The binding site on general stress protein 26 from Yimella poses a mixed chemical problem. Aromatic side chains on a helix lie beside a partly nonpolar stretch of strands, with acidic and basic groups around them. A binder must cover the greasy surface while leaving those charges with partners or water.

Target sequence: MACRRPDPAQGPAHDVPTFVEMVKDERTCMFTSVDADGTIISRPMAVQKVDDDGTLWFMAFADSPKIDQLAMHPQVNIAFVSGTSWVSASGTGELVDDVTKKKELWNPFAQAWFQREPESPEVALIRVNVTGGEFWDSPSKPAQLFGMVKGAVTKQRPDDGENAKLDLA

Starting design, a helical minibinder of 76 residues: MSIIEQAREYVKNTLDRLYDEAKTPKEKQRVKDSADDFAHWIYMKVIKAEGGKLSPEQIKELANALKKVAADQRAK

Computed backbone of the complex, before any changes:
Amino acid sequence: MACRRPDPAQGPAHDVPTFVEMVKDERTCMFTSVDADGTIISRPMAVQKVDDDGTLWFMAFADSPKIDQLAMHPQVNIAFVSGTSWVSASGTGELVDDVTKKKELWNPFAQAWFQREPESPEVALIRVNVTGGEFWDSPSKPAQLFGMVKGAVTKQRPDDGENAKLDLA
Amino acid sequence: MSIIEQAREYVKNTLDRLYDEAKTPKEKQRVKDSADDFAHWIYMKVIKAEGGKLSPEQIKELANALKKVAADQRAK
Repeated sequence: MACRRPDPAQGPAHDVPTFVEMVKDERTCMFTSVDADGTIISRPMAVQKVDDDGTLWFMAFADSPKIDQLAMHPQVNIAFVSGTSWVSASGTGELVDDVTKKKELWNPFAQAWFQREPESPEVALIRVNVTGGEFWDSPSKPAQLFGMVKGAVTKQRPDDGENAKLDLA
Repeated sequence: MSIIEQAREYVKNTLDRLYDEAKTPKEKQRVKDSADDFAHWIYMKVIKAEGGKLSPEQIKELANALKKVAADQRAK
């Protein structure tokens, strides 16, 4: 019998409004994909839009290496880190040939960055369909959090008996 | 120093350091492959923090400066 009750970590299908609320104002994330060699790689990326249904939208130049990677390996993970909050969104990324959607997402900052018309095939539109994920919010216990690090920060030896040579480095 | 010059310098110095610290050709290639994404990431962070204070011409200047740094990194 599963002892865990449903919680926000189960996936965006069960708690899409909470997921969207946590990430809607984030412009940046770590975008994880699989390259041609099968290596899992991450890079910081800008998020174009978070839809109310949890869909994530990205734009990039069409010659970016990630475009070919997504065509071969669509599984992705998008991680957001904001203060004490951690969000991990798993799903699939796909290129979308939808000029109407590019126009809807277009704004002066995209115009200045890409310096193309939204109709241009040189601007790739990427949709991430989030199928599951987890989010973690650190407890509001700053002293306890700092206590886990205090041997390294305070110059005082922790009394937990662990090897503290990292504290001296 | 202007926010544009600060952002350009930050992106350049970070990418140069990562490239120089990379120990293998594959690691160096990852820095080159990520340069545009990182530059765009910084562009959006600056827009969020300062975008309301920048003219449309300054926003274009910021974008051009950061894309140039990324292009120079890719050309290594």

All structures and binding outcomes here are computed predictions, not measurements. Target residues are always identified as such, and all others belong to the binder.

At the start, helix 2 supplies most of the interface. Asp37 pairs with target Lys66, Phe38 and Trp41 lie against the strands, and Tyr43 meets target Phe109 and Trp113. Helix 3 covers the same two rings through Ile59, Ala63, Leu66 and Lys67.

## Variant 1: D33M and I59H

The model says D33M with I59H greatly weakens the interface. Met33 touches target Pro65 as the aspartate did, and His59 still meets target Phe109. These contacts do not explain the loss, although a polar imidazole may suit the phenyl ring less well than isoleucine.

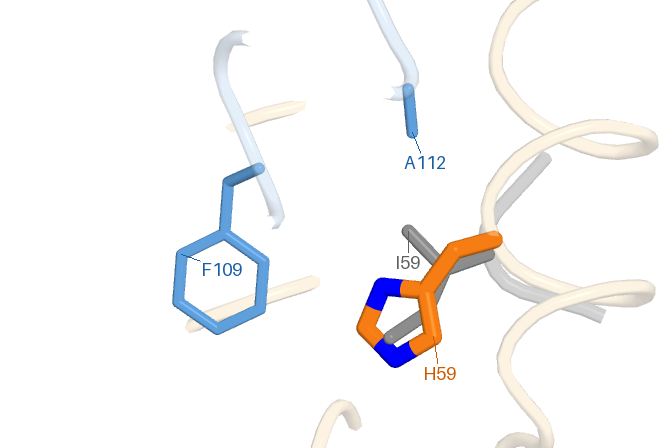
I59H beside target Phe109 and Ala112, with the old side chain gray, the new one orange and target residues blue. Each close-up shows one of several predicted models, with close polar atoms joined by dashes; the text follows the consensus of the predictions, so the two can differ.

## Variant 2: Y43V and A63L

Following Y43V and A63L, predicted binding is sharply reduced. The binder cannot be placed reliably, so its new contacts are unknown. Valine removes a ring that touched target Phe109 and Trp113, while leucine may crowd the spot where Ala63 met that tryptophan.

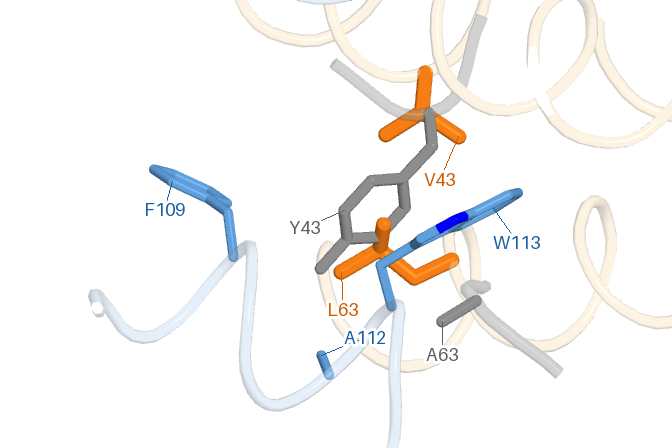
Y43V and A63L with target Phe109, Ala112 and Trp113.

## Variant 3: K45R and L66I

The K45R and L66I variant, set against the starting design, is predicted to be a roughly equivalent binder. Arg45 keeps the contact with target Thr28, and Ile66 that with target Trp113. Both mutations conserve side-chain character, which probably explains their tolerance. Neither is carried forward.

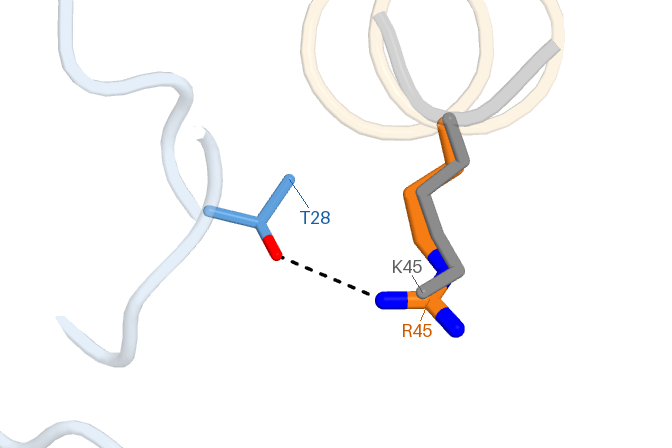
K45R beside target Thr28.

## Variant 4: Y43V and M44W

With Y43V and M44W, affinity is estimated to be far lower than that of the starting design. Val43 reaches target Trp113 but loses the tyrosine's packing and backbone hydrogen bond with target Phe109. Trp44 trades target Ala46 for that phenylalanine, apparently without compensating, and Leu66 parts from target Trp113.

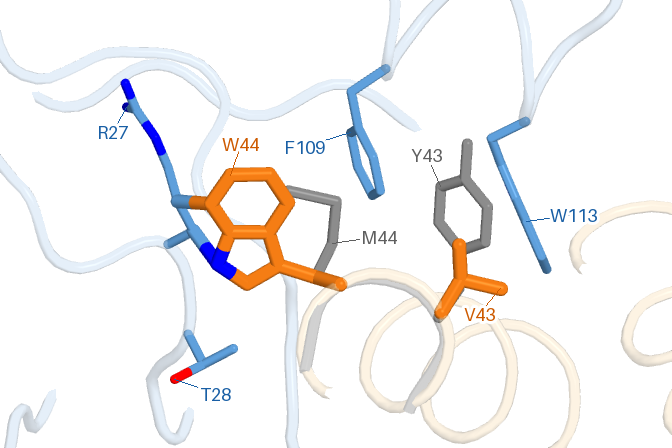
M44W and Y43V near target Arg27, Phe109 and Trp113, with the old binder laid onto the new pose.

## Variant 5: A39I and K48R

Carrying A39I and K48R, the binder is expected to bind more weakly than the starting design. Ile39 rests against target Trp113, which alanine only grazed, but Leu66 loses that ring. Arg48 exchanges a hydrogen bond to the backbone of target Asp25 for a salt bridge with target Glu26. The new contacts may be worth less than those they replace.

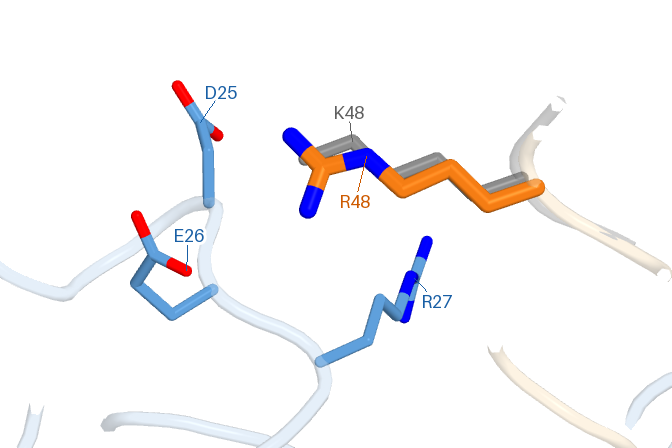
K48R beside target Asp25, Glu26 and Arg27.

## Variant 6: D37V and H40F

For D37V with H40F, modelled binding deteriorates severely, and no trustworthy arrangement of the complex emerges. Valine cannot keep the salt bridge from Asp37 to target Lys66. Phenylalanine puts a larger, nonpolar ring where His40 met target Ala46 and Trp113. Either change could be responsible.

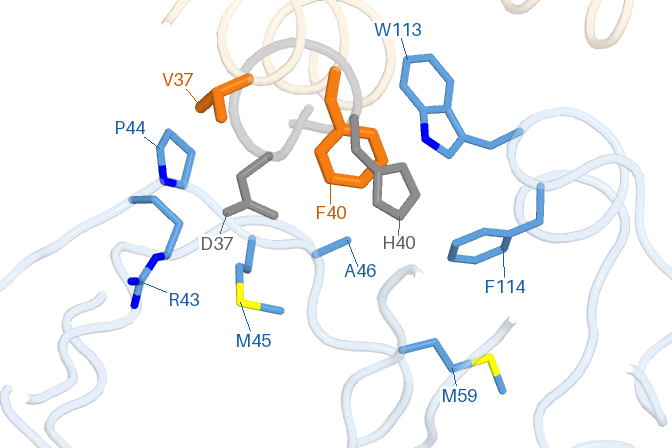
H40F and D37V near target Arg43, Met45, Ala46 and Trp113.

## Variant 7: Y43L and L66F

According to the model, Y43L with L66F weakens the interface. Leu43 retains target Trp113 but gives up both interactions with target Phe109, which Met44 now touches instead of target Ala46. Phe66 only brushes the tryptophan that leucine packed against. Shape seems to matter here beyond hydrophobicity.

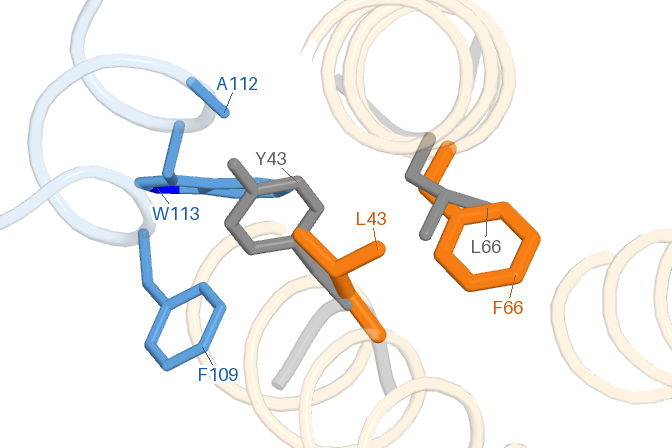
Y43L and L66F with target Phe109, Ala112 and Trp113.

## Variant 8: I47V and A63W

After I47V and A63W, computed binding is greatly reduced. The binder's placement is uncertain, so any explanation is tentative. Valine shortens a side chain that reached target Phe109, and an indole may not fit where Ala63 lay against target Trp113.

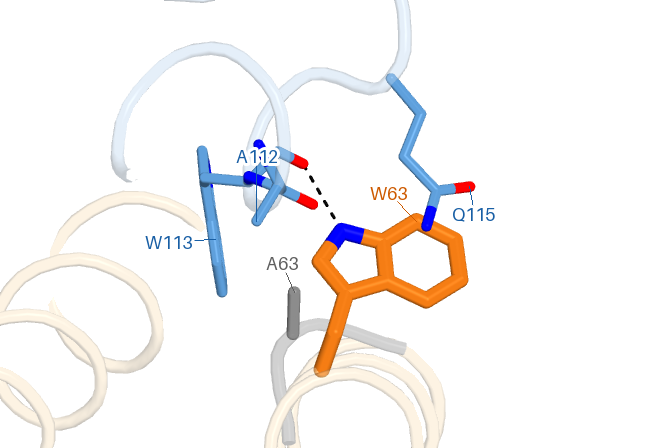
A63W near target Ala112, Trp113 and Gln115.

## Variant 9: K60L and K67R

The K60L and K67R variant, set against the starting design, is predicted to be a far stronger binder. On helix 3, Leu60 settles against target Ala112 and Gln115, which lysine scarcely reached. Arg67 preserves the packing and backbone hydrogen bond with target Trp113 and adds target Phe61. The broader packing plausibly outweighs the like charge of nearby target Arg116, though neither mutation is tested alone. This becomes the best design so far, and both mutations are carried forward.

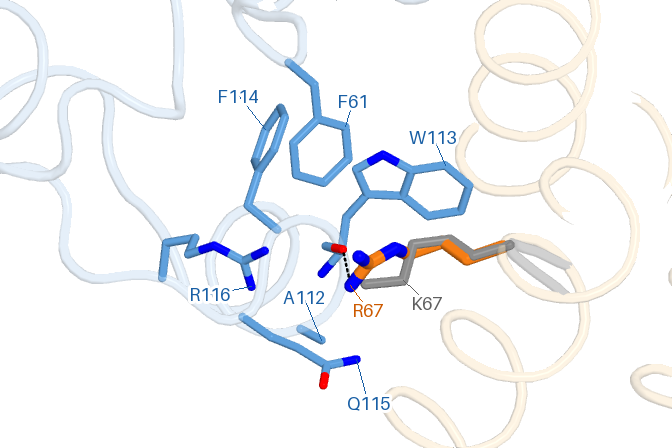
K67R among target Phe61, Trp113 and Arg116.

## Variant 10: A39Q and H40F

With A39Q and H40F, estimated affinity is far below that of the best design so far. Both positions keep their partners, including target Trp113, and Phe40 adds target Gln48, so the contacts offer no clear cause. Burying a polar amide or replacing the imidazole may be costly.

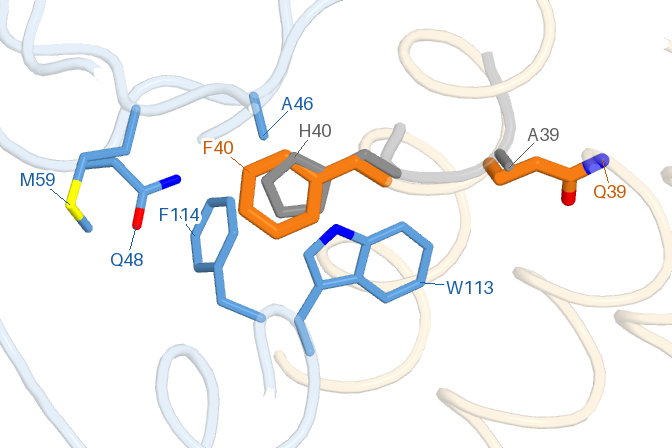
H40F and A39Q near target Ala46, Gln48, Trp113 and Phe114.

## Variant 11: F38S and R67E

Bearing F38S and R67E, the binder is expected to bind more weakly than the best design so far. Ser38 loses hold of target Pro44. Glu67 still touches target Trp113 but loses the backbone hydrogen bond, which a carboxylate cannot donate, and the contact with target Phe61. Asp37 gains a salt bridge with target Arg43, but packing along the strands thins.

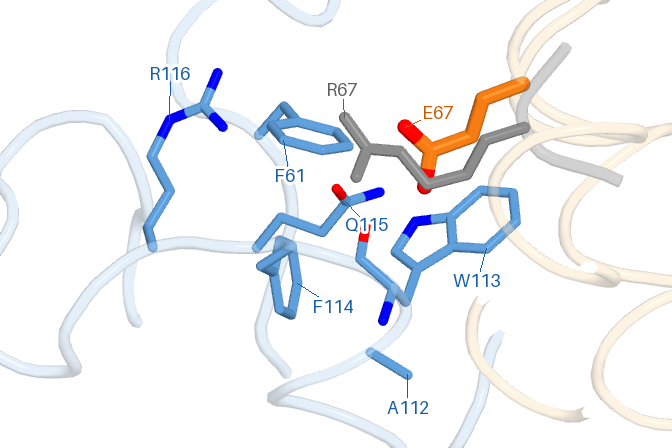
R67E among target Phe61, Trp113 and Arg116.

## Variant 12: D33Y and M44D

For D33Y with M44D, predicted binding deteriorates steeply. Tyr33 stays on target Pro65, whereas Asp44 keeps target Ala46 but loses the methionine's contact with target Arg27, despite their opposite charges. Stripping water from a carboxylate beside alanine is a plausible cost, and a new salt bridge between Arg74 and target Asp63 does not rescue the variant.

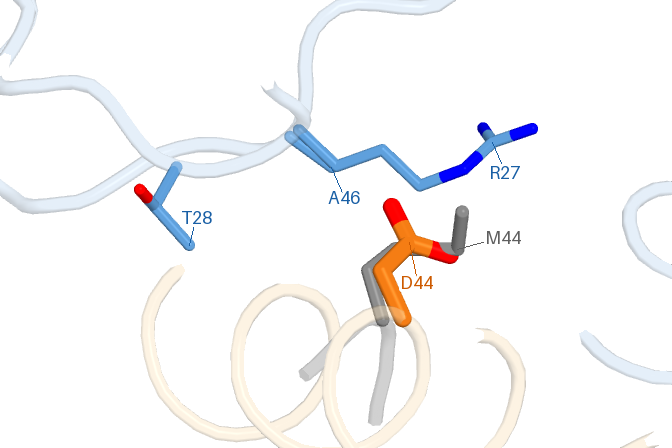
M44D near target Arg27, Thr28 and Ala46.

## Variant 13: E9L and W41A

The model says E9L with W41A strengthens the interface. Ala41 touches target Thr28, Pro44 and Met45 just as tryptophan did, suggesting that the bulk is unnecessary. Lys26 gains a hydrogen bond to target Thr39, and Lys48 trades a salt bridge with target Glu26 for packing on target Arg27. Position 9, on helix 1, has no lasting target contact before or after, so any contribution is probably indirect. Both mutations join the best design so far.

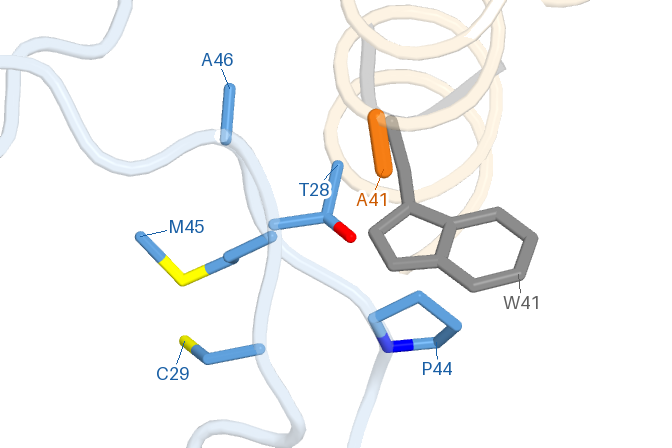
W41A against target Thr28, Pro44 and Met45.

## Variant 14: K45R and L66R

Following K45R and L66R, modelled binding is much reduced. Arg45 stays on target Thr28 and adds a hydrogen bond to it, while Arg66 takes leucine's place against target Trp113. Since K45R was tolerated alongside L66I, the likelier cause is a charge at the formerly nonpolar position 66.

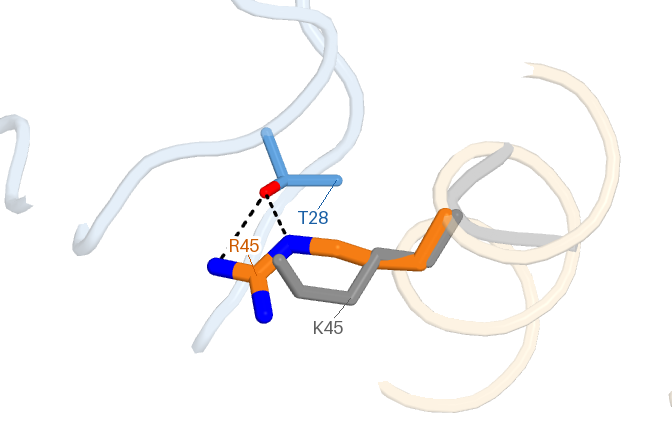
K45R next to target Thr28.

## Variant 15: Y43F and A63F

The Y43F and A63F variant, set against the best design so far, is predicted to be a far weaker binder. Phe43 lacks the hydroxyl and loses both the hydrogen bond and the packing with target Phe109. Phe63 extends beyond target Trp113 to target Ala112 and Gln115, but Ile59 loses target Phe109 and Leu60 loses target Ala112. The larger side chain may wedge the surfaces apart.

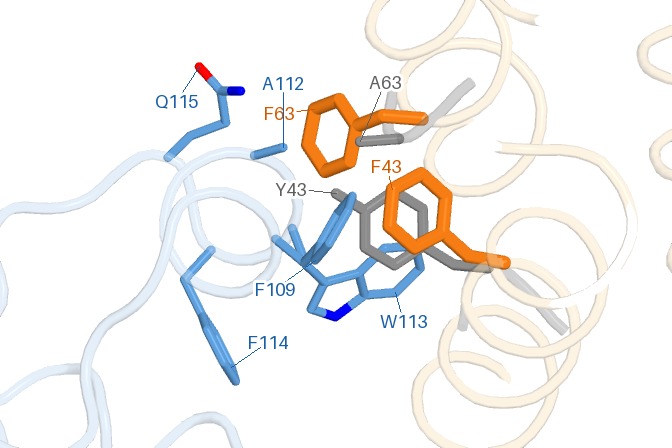
Y43F and A63F near target Phe109, Ala112, Trp113 and Gln115.

## What the site favors

The best design overall is variant 13, which carries E9L, W41A, K60L and K67R. It is predicted to bind far better than the starting design, with a confidently modelled interface.

Final sequence: MSIIEQARLYVKNTLDRLYDEAKTPKEKQRVKDSADDFAHAIYMKVIKAEGGKLSPEQILELANALRKVAADQRAK

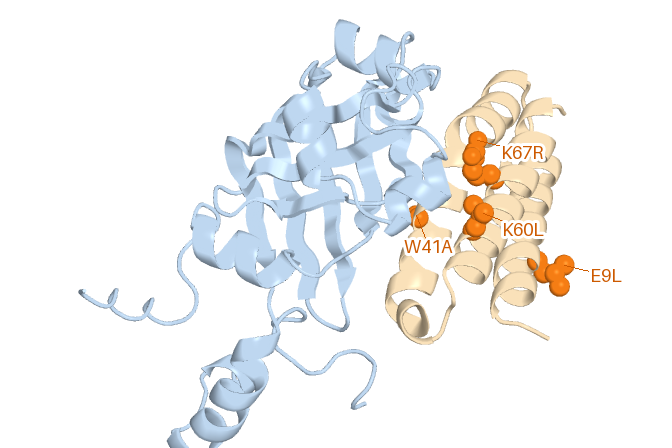
The whole final complex, with the target pale blue, the binder pale orange and side chains that differ from the start as orange spheres.

The predictions favor a close fit around target Phe109 and Trp113: tyrosine at binder position 43 for packing and a backbone hydrogen bond, alanine at 63, and aliphatic side chains at 47, 59, 60 and 66. Arginine at 67 supplies a hydrogen bond donor and reaches target Phe61. Along the strands, they favor keeping Asp37 for its salt bridges and Phe38, His40 and Met44 for packing, with alanine sufficient at 41.

Because the mutations come in pairs, each individual preference is an inference. On that basis, the predictions argue against replacing Tyr43 or His40, adding bulk at 63, placing charge at 44 or 66, or reversing the charge at 67.